Design review: a minibinder against the CdiI immunity protein domain-containing protein

The target was a bacterial CdiI immunity protein domain-containing protein.

Target sequence: MTDFDREKLCETWQVHQSTDWPDGLGSHEGQLMTLDTVIGGCLTYYFEEHHLDEPRIEILRDCLADLEIIVPELSESTRDYFSRLRFLGMTLLQDFS

Starting binder sequence: MTPLEQTVDGLASFVVDYGVDVEDIEDIDETFVTAFVKEPEKDNNRLKSQYKRLGLKINLEDFKELFDLVKERVAVLRAEKANR

Co-folded model of the target and the binder:
């Protein structure tokens, strides 16, 4: 990961933490909150430990695959939140693919 | 299912399916909740709004209740998996 990508990741993660959890997720809410919590956990681990271990890399890859399926089905009003989450996960994963 | 029930089930299923240590997820959330309790004026809208959606107060007591529910559900799912 370049210094530019790391700075962008850090800035975007701070925006994410300051953003309200969206309304109107319906039956997807539990799955989306789980993905948000787990991907957020991978980001927190990365910033504290300065790496990802193999189990977290696989977890992140699986979470992003699930998120890719769901994001296109979201309303316009909620899509920004989860597109940012997808960006955070994909940017983090690029160092370990 | 309520948002709380959906989230408890989602986290527990994720722990069981991927072999994640539930205490690692719990420690991350505890760090955020602890920081909010110490500095409630800080911008922490994600965590605050998630807890509100779950019907929880953002404090250590309700945080522990959430993860007690997750741990109970993990135990149920592990028992079910072992019996298949």

Every structure and binding effect described here was predicted by computation, not measured.

1. The first design carried V20F, in the loop after the binder's first helix, where valine rested against target I59. Predicted binding of this mutant was diminished relative to the starting design, which was kept. F20 still lay against I59 and found no new partner, although binder R53 gained a salt bridge to target D23. The contacts did not explain the loss, but an aromatic ring may have been too bulky for a site that a small aliphatic side chain already covered.

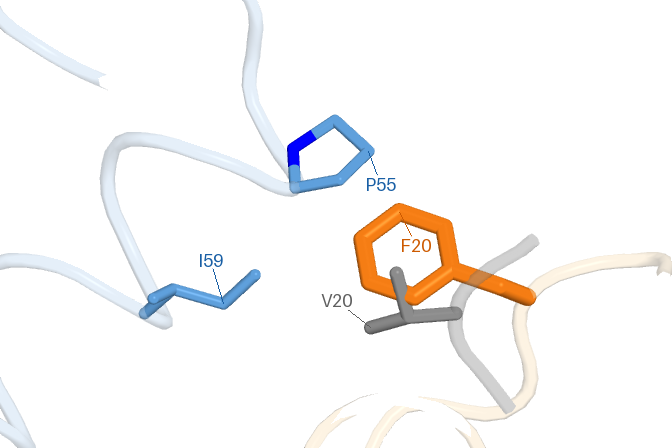
Binder V20F near target P55 and I59, with the old binder laid onto the new pose, the old side chain in gray, the new one in orange and target residues in blue. These views use one predicted model apiece and draw its polar contacts as dashes; the description keeps to bonds found in a majority of the models.

2. S49R replaced a serine in binder helix 3 that lay against target D20 and W21 and hydrogen-bonded to the W21 backbone. With S49R, the predicted association with the target seemed to deteriorate sharply, and the starting design stayed. R49 formed a salt bridge with D20 but gave up W21, and binder R46 lost its backbone hydrogen bond to target T19. Contacts also shifted along binder helices 1 and 2. A small side chain able to bond to this target loop's backbone was probably worth more than an added charge pair.

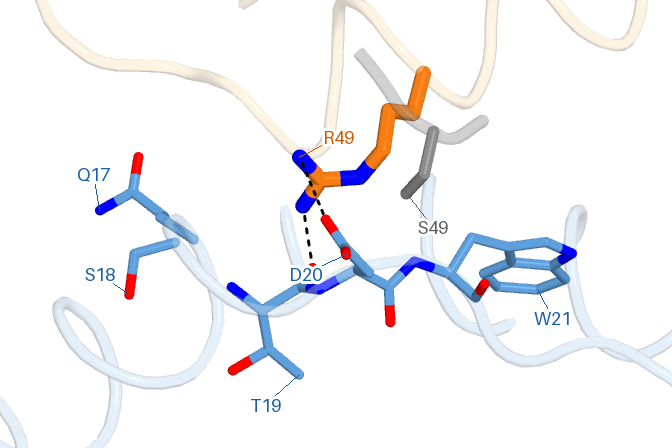
Binder S49R beside target Q17, S18, T19, D20 and W21.

3. I28H changed a residue in binder helix 2 that sat against G41 in a target helix. With I28H in place, the binder was predicted to underperform the best design so far, and the replacement was dropped. H28 only grazed target T37. Binder Y18 gained a hydrogen bond to target D62, but binder L11, V20 and S49 lost contacts with target T34, I59 and W21, respectively. Glycine leaves a shallow hollow on a helix, which isoleucine presumably filled better than a flat, polar ring.

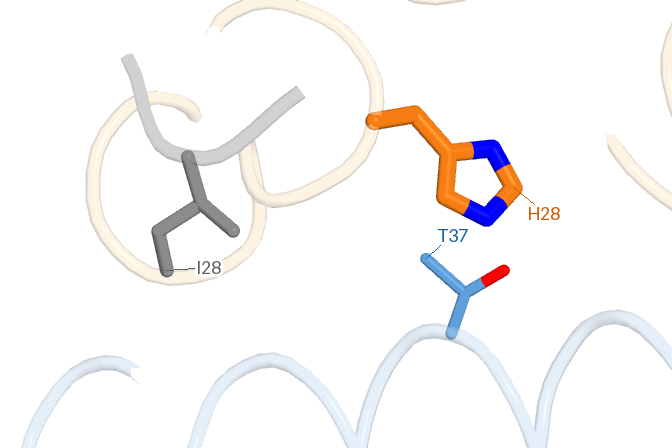
Binder I28H and target T37, with the old binder laid onto the new pose.

4. N45S/S49F altered two residues of binder helix 3. N45 had touched target S18 and hydrogen-bonded to its backbone, while S49 had done the same with target W21 and also touched D20. The mutant's computed binding was greatly diminished, and neither replacement was kept. No reliable bound structure emerged, so there were no new contacts to inspect. Phenylalanine cannot supply serine's hydrogen bond, and a bulky residue at 49 had already fared badly, but shortening N45 may also have contributed.

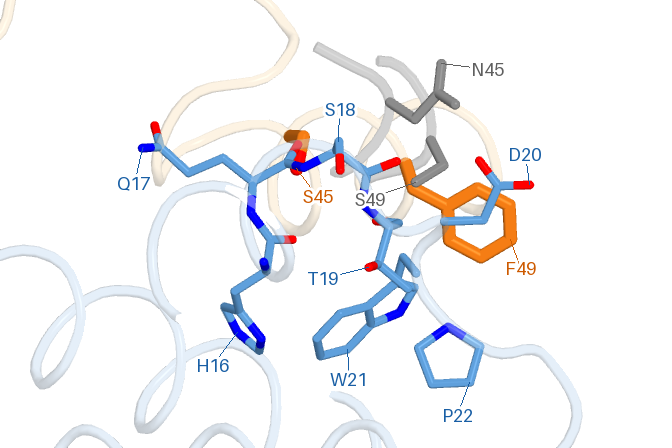
Binder N45S/S49F along target residues H16 to P22, with the variant laid onto the earlier design's pose.

5. D24A/L54A trimmed binder D24 in helix 2, which formed a salt bridge with target R56, and binder L54 in helix 3, which leaned on target M33. With both alanines, the modelled association seemed to weaken severely, leaving the starting design ahead. The variant could not be placed on the target with confidence. Losing a charge pair and a hydrophobic contact together was a plausible cause, though their separate costs could not be told apart.

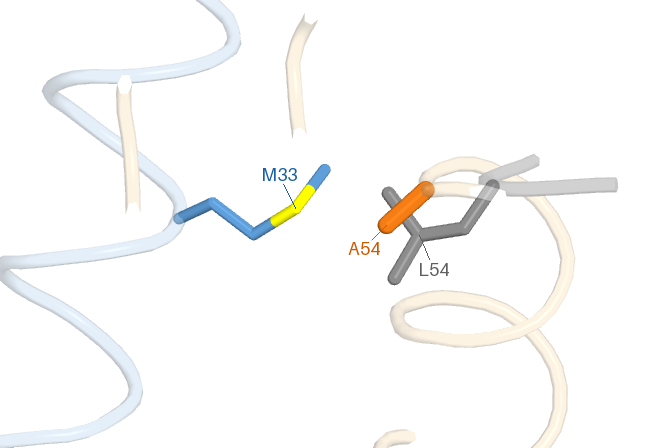
Binder L54A next to target M33.

6. P3V/V20D changed binder P3 in helix 1, which only brushed target E29, and binder V20, the loop residue against target I59. With this pair in place, the binder was predicted to fall far short of the best design so far, and the pair was set aside. Its binding geometry was uncertain. A carboxylate would be a poor neighbor for hydrophobic I59, so this result and V20F together suggested a preference for a compact, nonpolar residue at 20. An effect of removing proline from the start of the helix could not be excluded.

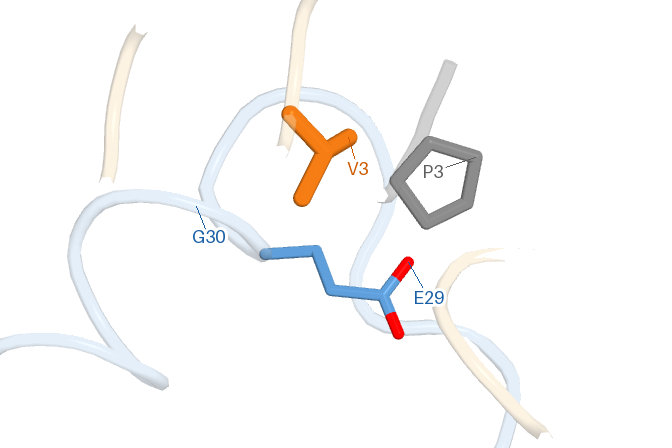
Binder P3V near target E29 and G30.

7. Q6T/G10M fell within binder helix 1, where Q6 hydrogen-bonded to the backbone of target G30 and G10 lightly touched target T34. Predicted target binding was much diminished in this mutant, and the starting design was retained. T6 lost the hydrogen bond and scarcely reached G30, while M10 lay across target G30 and Q31. Binder R53 added contacts with target D23 and M33, so new contacts alone were no sign of improvement. Methionine may have hindered the close approach that glycine allowed, though neither replacement was tested alone.

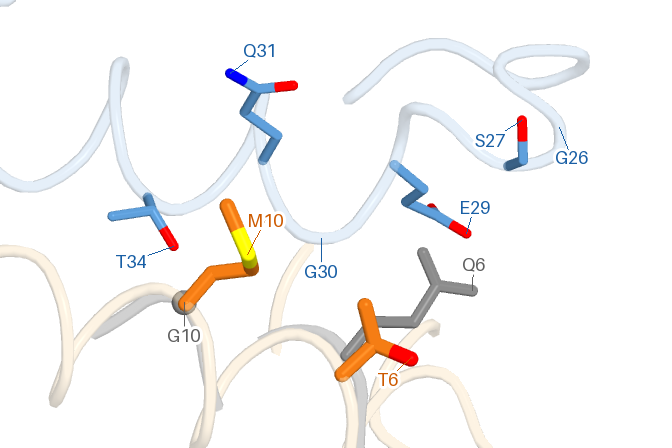
Binder Q6T/G10M with target G26, S27, E29, G30, Q31 and T34.

8. I25E/L54V replaced binder I25 in helix 2, in glancing contact with target T37 and V38, and binder L54, which rested on target M33. With these replacements, the computed association seemed to deteriorate greatly, and both were discarded. The model offered no dependable arrangement of the complex. Glutamate may have brought an unpaired charge too near V38, and valine may have been too short to cover M33. Either or both could have caused the loss.

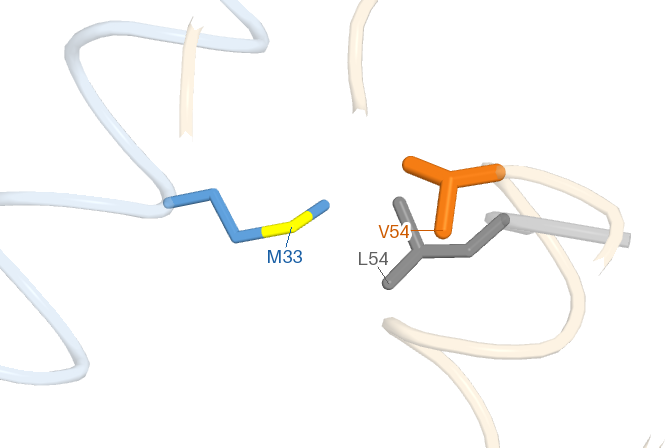
Binder L54V next to target M33.

9. G10L/D43L put leucines at binder G10, which skimmed target T34, and at binder D43, which touched target S18 from the loop before helix 3. With both in place, the binder was expected to bind far more weakly than the best design so far, which stayed unchanged. No bound position could be trusted. As with G10M, crowding near the target helix was a reasonable suspicion, but leucine at 43 also set a greasy side chain beside a polar serine.

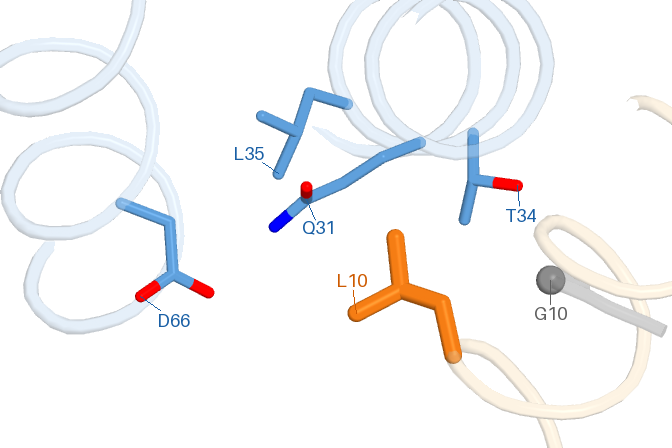
Binder G10L with target Q31, T34, L35 and D66.

10. R46Y/R53T replaced two arginines of binder helix 3. R46 had lain against target H16 and Q17, made backbone hydrogen bonds with Q17 and T19, and held target D36 through both a salt bridge and a hydrogen bond to its backbone. R53 had rested on target W21 and formed a salt bridge with E29. The mutant's predicted binding was greatly diminished, and the arginines were kept. Y46 preserved the bonds to Q17 and T19 but lost D36 and H16, while T53 touched only target M33. Binder T7 and F14 also lost some of their original packing. The likeliest reading was that acidic D36 and E29 needed long, positively charged partners, though the share of each was unknown.

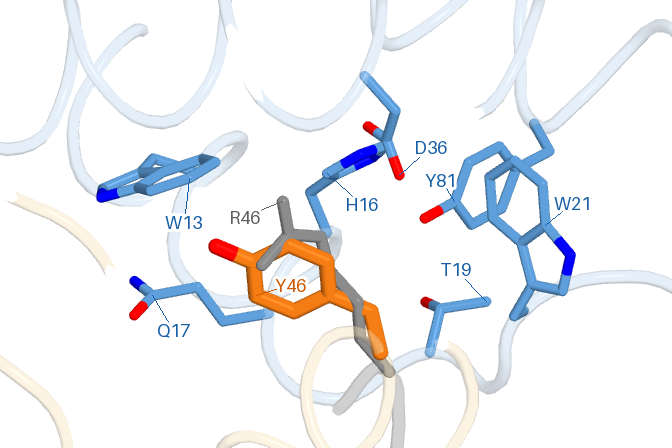
Binder R46Y among target W13, H16, Q17, T19, W21, D36 and Y81.

11. R46Y/R53A again replaced the binder's salt-bridge partners for target D36 and E29, this time with alanine at 53. With this pair, the modelled association seemed to fall steeply from that of the starting design, and it too was dropped. No credible complex was obtained. The result agreed with a need for one or both arginines, but since both designs contained R46Y, neither isolated the role of R53.

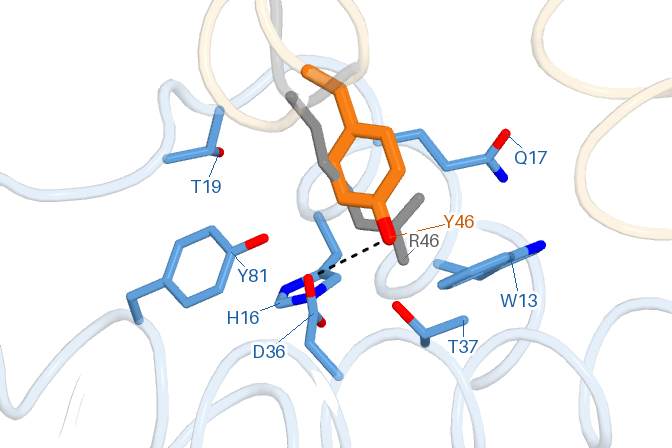
Binder R46Y among target W13, H16, Q17, T19, D36, T37 and Y81.

12. L54I exchanged the binder leucine against target M33 for its isomer. With L54I in place, the binder was predicted to outbind the starting design by a wide margin, and it became the best design so far. I54 still rested on M33. Binder D43 gained a hydrogen bond to target S18, and binder R53 gained one to the backbone of target P22 along with a salt bridge to D23, while binder Q6 lost its bond to target G30. Isoleucine keeps leucine's volume, unlike the alanine and valine tried earlier, but branches closer to the backbone, which may have seated helix 3 better. The D23 bridge was unlikely to be the whole reason, having also appeared in poorer designs.

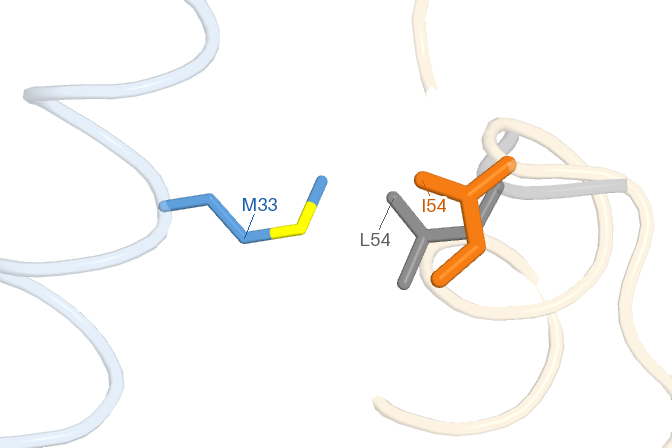
Binder L54I next to target M33.

13. Q6I/I28L was made on the L54I design. There, binder Q6 loosely bordered target G26, S27, E29 and G30, and binder I28 sat against target T37 and G41. Computed binding of the mutant was sharply diminished, so only L54I went forward. The variant's placement on the target was unresolved. Together with I28H, this hinted that the surface around G41 favored isoleucine's particular shape, although a hydrophobic, branched residue at 6 could equally have been responsible.

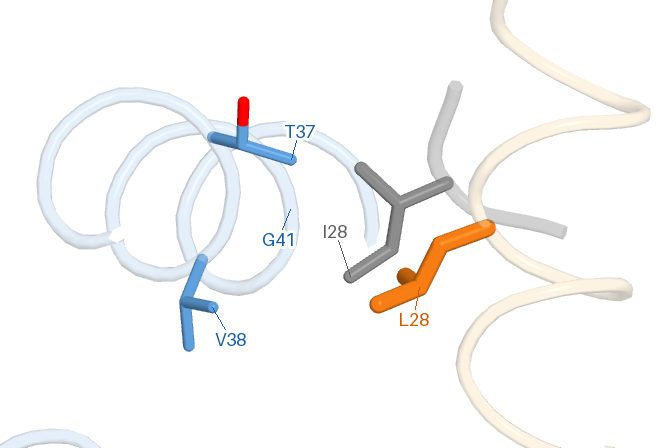
Binder I28L with target T37, V38 and G41, the variant laid onto the earlier design's pose.

14. D29A/F32S changed helix 2 of the L54I design, where binder D29 grazed target T37 and binder F32 lay on target G40. With D29A/F32S, the predicted association seemed to improve, and both replacements joined L54I in the best design so far. A29 still only brushed T37, and S32 lightly touched target G40, G41 and T44. Binder I25 now pressed against target V38 and binder Q6 recovered its bond to target G30, while the polar contacts gained with L54I disappeared. Removing a large ring, or a negative charge near an acidic target, may have let helix 2 settle more closely. Neither replacement could be credited alone.

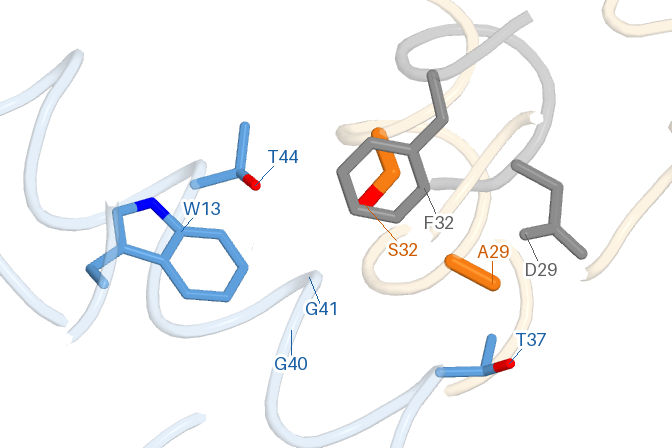
Binder D29A/F32S with target W13, T37, G40, G41 and T44.

15. F14V/N45L was added to that design. Binder F14 in helix 1 had spanned target T34, L35, I59, D62 and C63, and binder N45 had touched target S18 and bonded to the backbones of Q17 and S18. The mutant's predicted binding was roughly preserved, and the pair was not adopted. V14 reached only T34, while L45 kept the Q17 backbone bond and lay against target S18 and D20. Binder G10 and I25 lost contacts with target T34 and V38, respectively, but binder Y18 gained packing and a hydrogen bond at target C63, and binder D43 bonded to S18 again. These gains may have offset the loss of the ring.

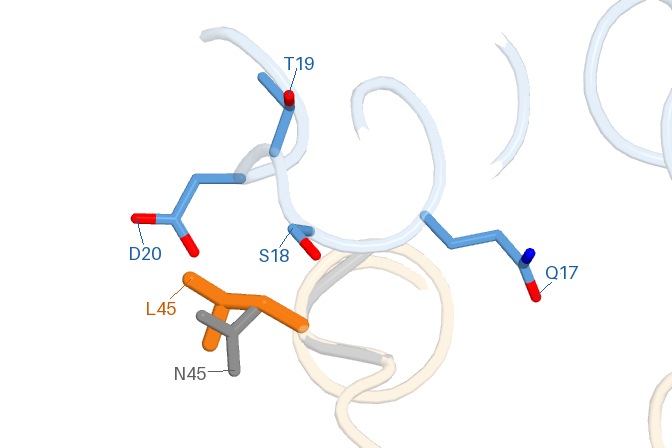
Binder N45L beside target Q17, S18, T19 and D20.

16. Q6S/Q50H replaced binder Q6, hydrogen-bonded to the backbone of target G30, and binder Q50 in helix 3, which lay against target W21 and M33 and hydrogen-bonded to D36. With Q6S/Q50H in place, the binder appeared to roughly match the best design so far in predicted binding, and did not displace it. S6 hardly touched G30, but H50 kept all of glutamine's partners, including the bond to D36. Binder S49 gained packing against W21, and binder R53 shifted its packing from target E29 to M33. Histidine seemed able to do glutamine's job at 50, and the Q6 hydrogen bond looked dispensable.

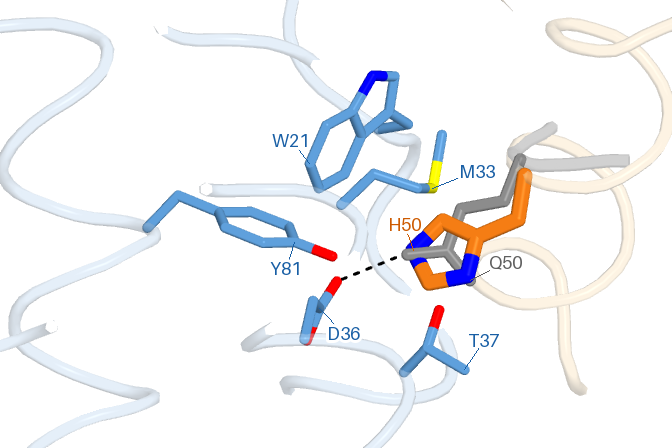
Binder Q50H among target W21, M33, D36, T37 and Y81.

The best design overall was design 14, carrying D29A/F32S/L54I. It was predicted to bind far better than the starting design, and its interface was modelled with confidence.

Final binder sequence: MTPLEQTVDGLASFVVDYGVDVEDIEDIAETSVTAFVKEPEKDNNRLKSQYKRIGLKINLEDFKELFDLVKERVAVLRAEKANR

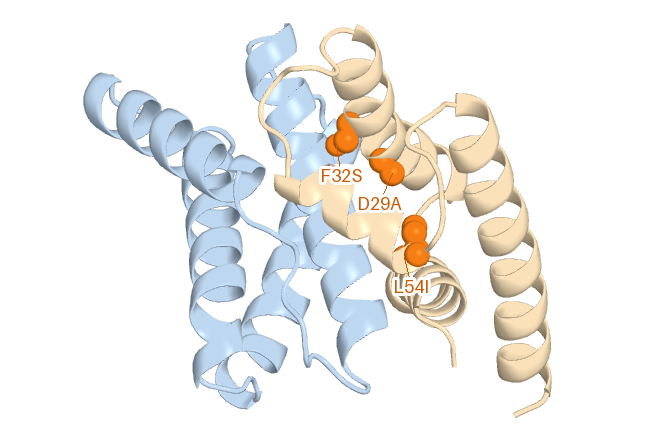
The whole final complex, with the target in pale blue, the binder in pale orange and the side chains of D29A/F32S/L54I as orange spheres.

The predictions favored a binder whose helix 3 met the target's acidic residues and exposed backbone with matching polar groups. That meant arginines at binder 46 and 53 for target D36 and E29, a small hydrogen-bonding serine at 49 for the backbone of target W21, and glutamine or histidine at 50 to bond with D36. Isoleucine at binder 54 gave the only gain traced to a single replacement, although its packing on target M33 was no longer evident in the final model.

Along the target's helical face, the predictions favored nonpolar residues of modest size: binder V20, I25 and I28 against the patch formed by target V38, G41 and I59. Binder G10 and L11 lay close to target T34, and binder F14 and Y18 covered the region around target D62, C63 and D66. Small, uncharged residues at binder 29 and 32 were preferred as a pair, while positions 6, 14 and 45 accepted some changes without benefit. Single replacements argued against phenylalanine at binder 20, histidine at 28 and arginine at 49. Paired replacements argued, less specifically, against bulk at 10 or 49, acidic residues at 20 or 25, shorter side chains at 54, and removing the charges that met target D36, E29 and R56.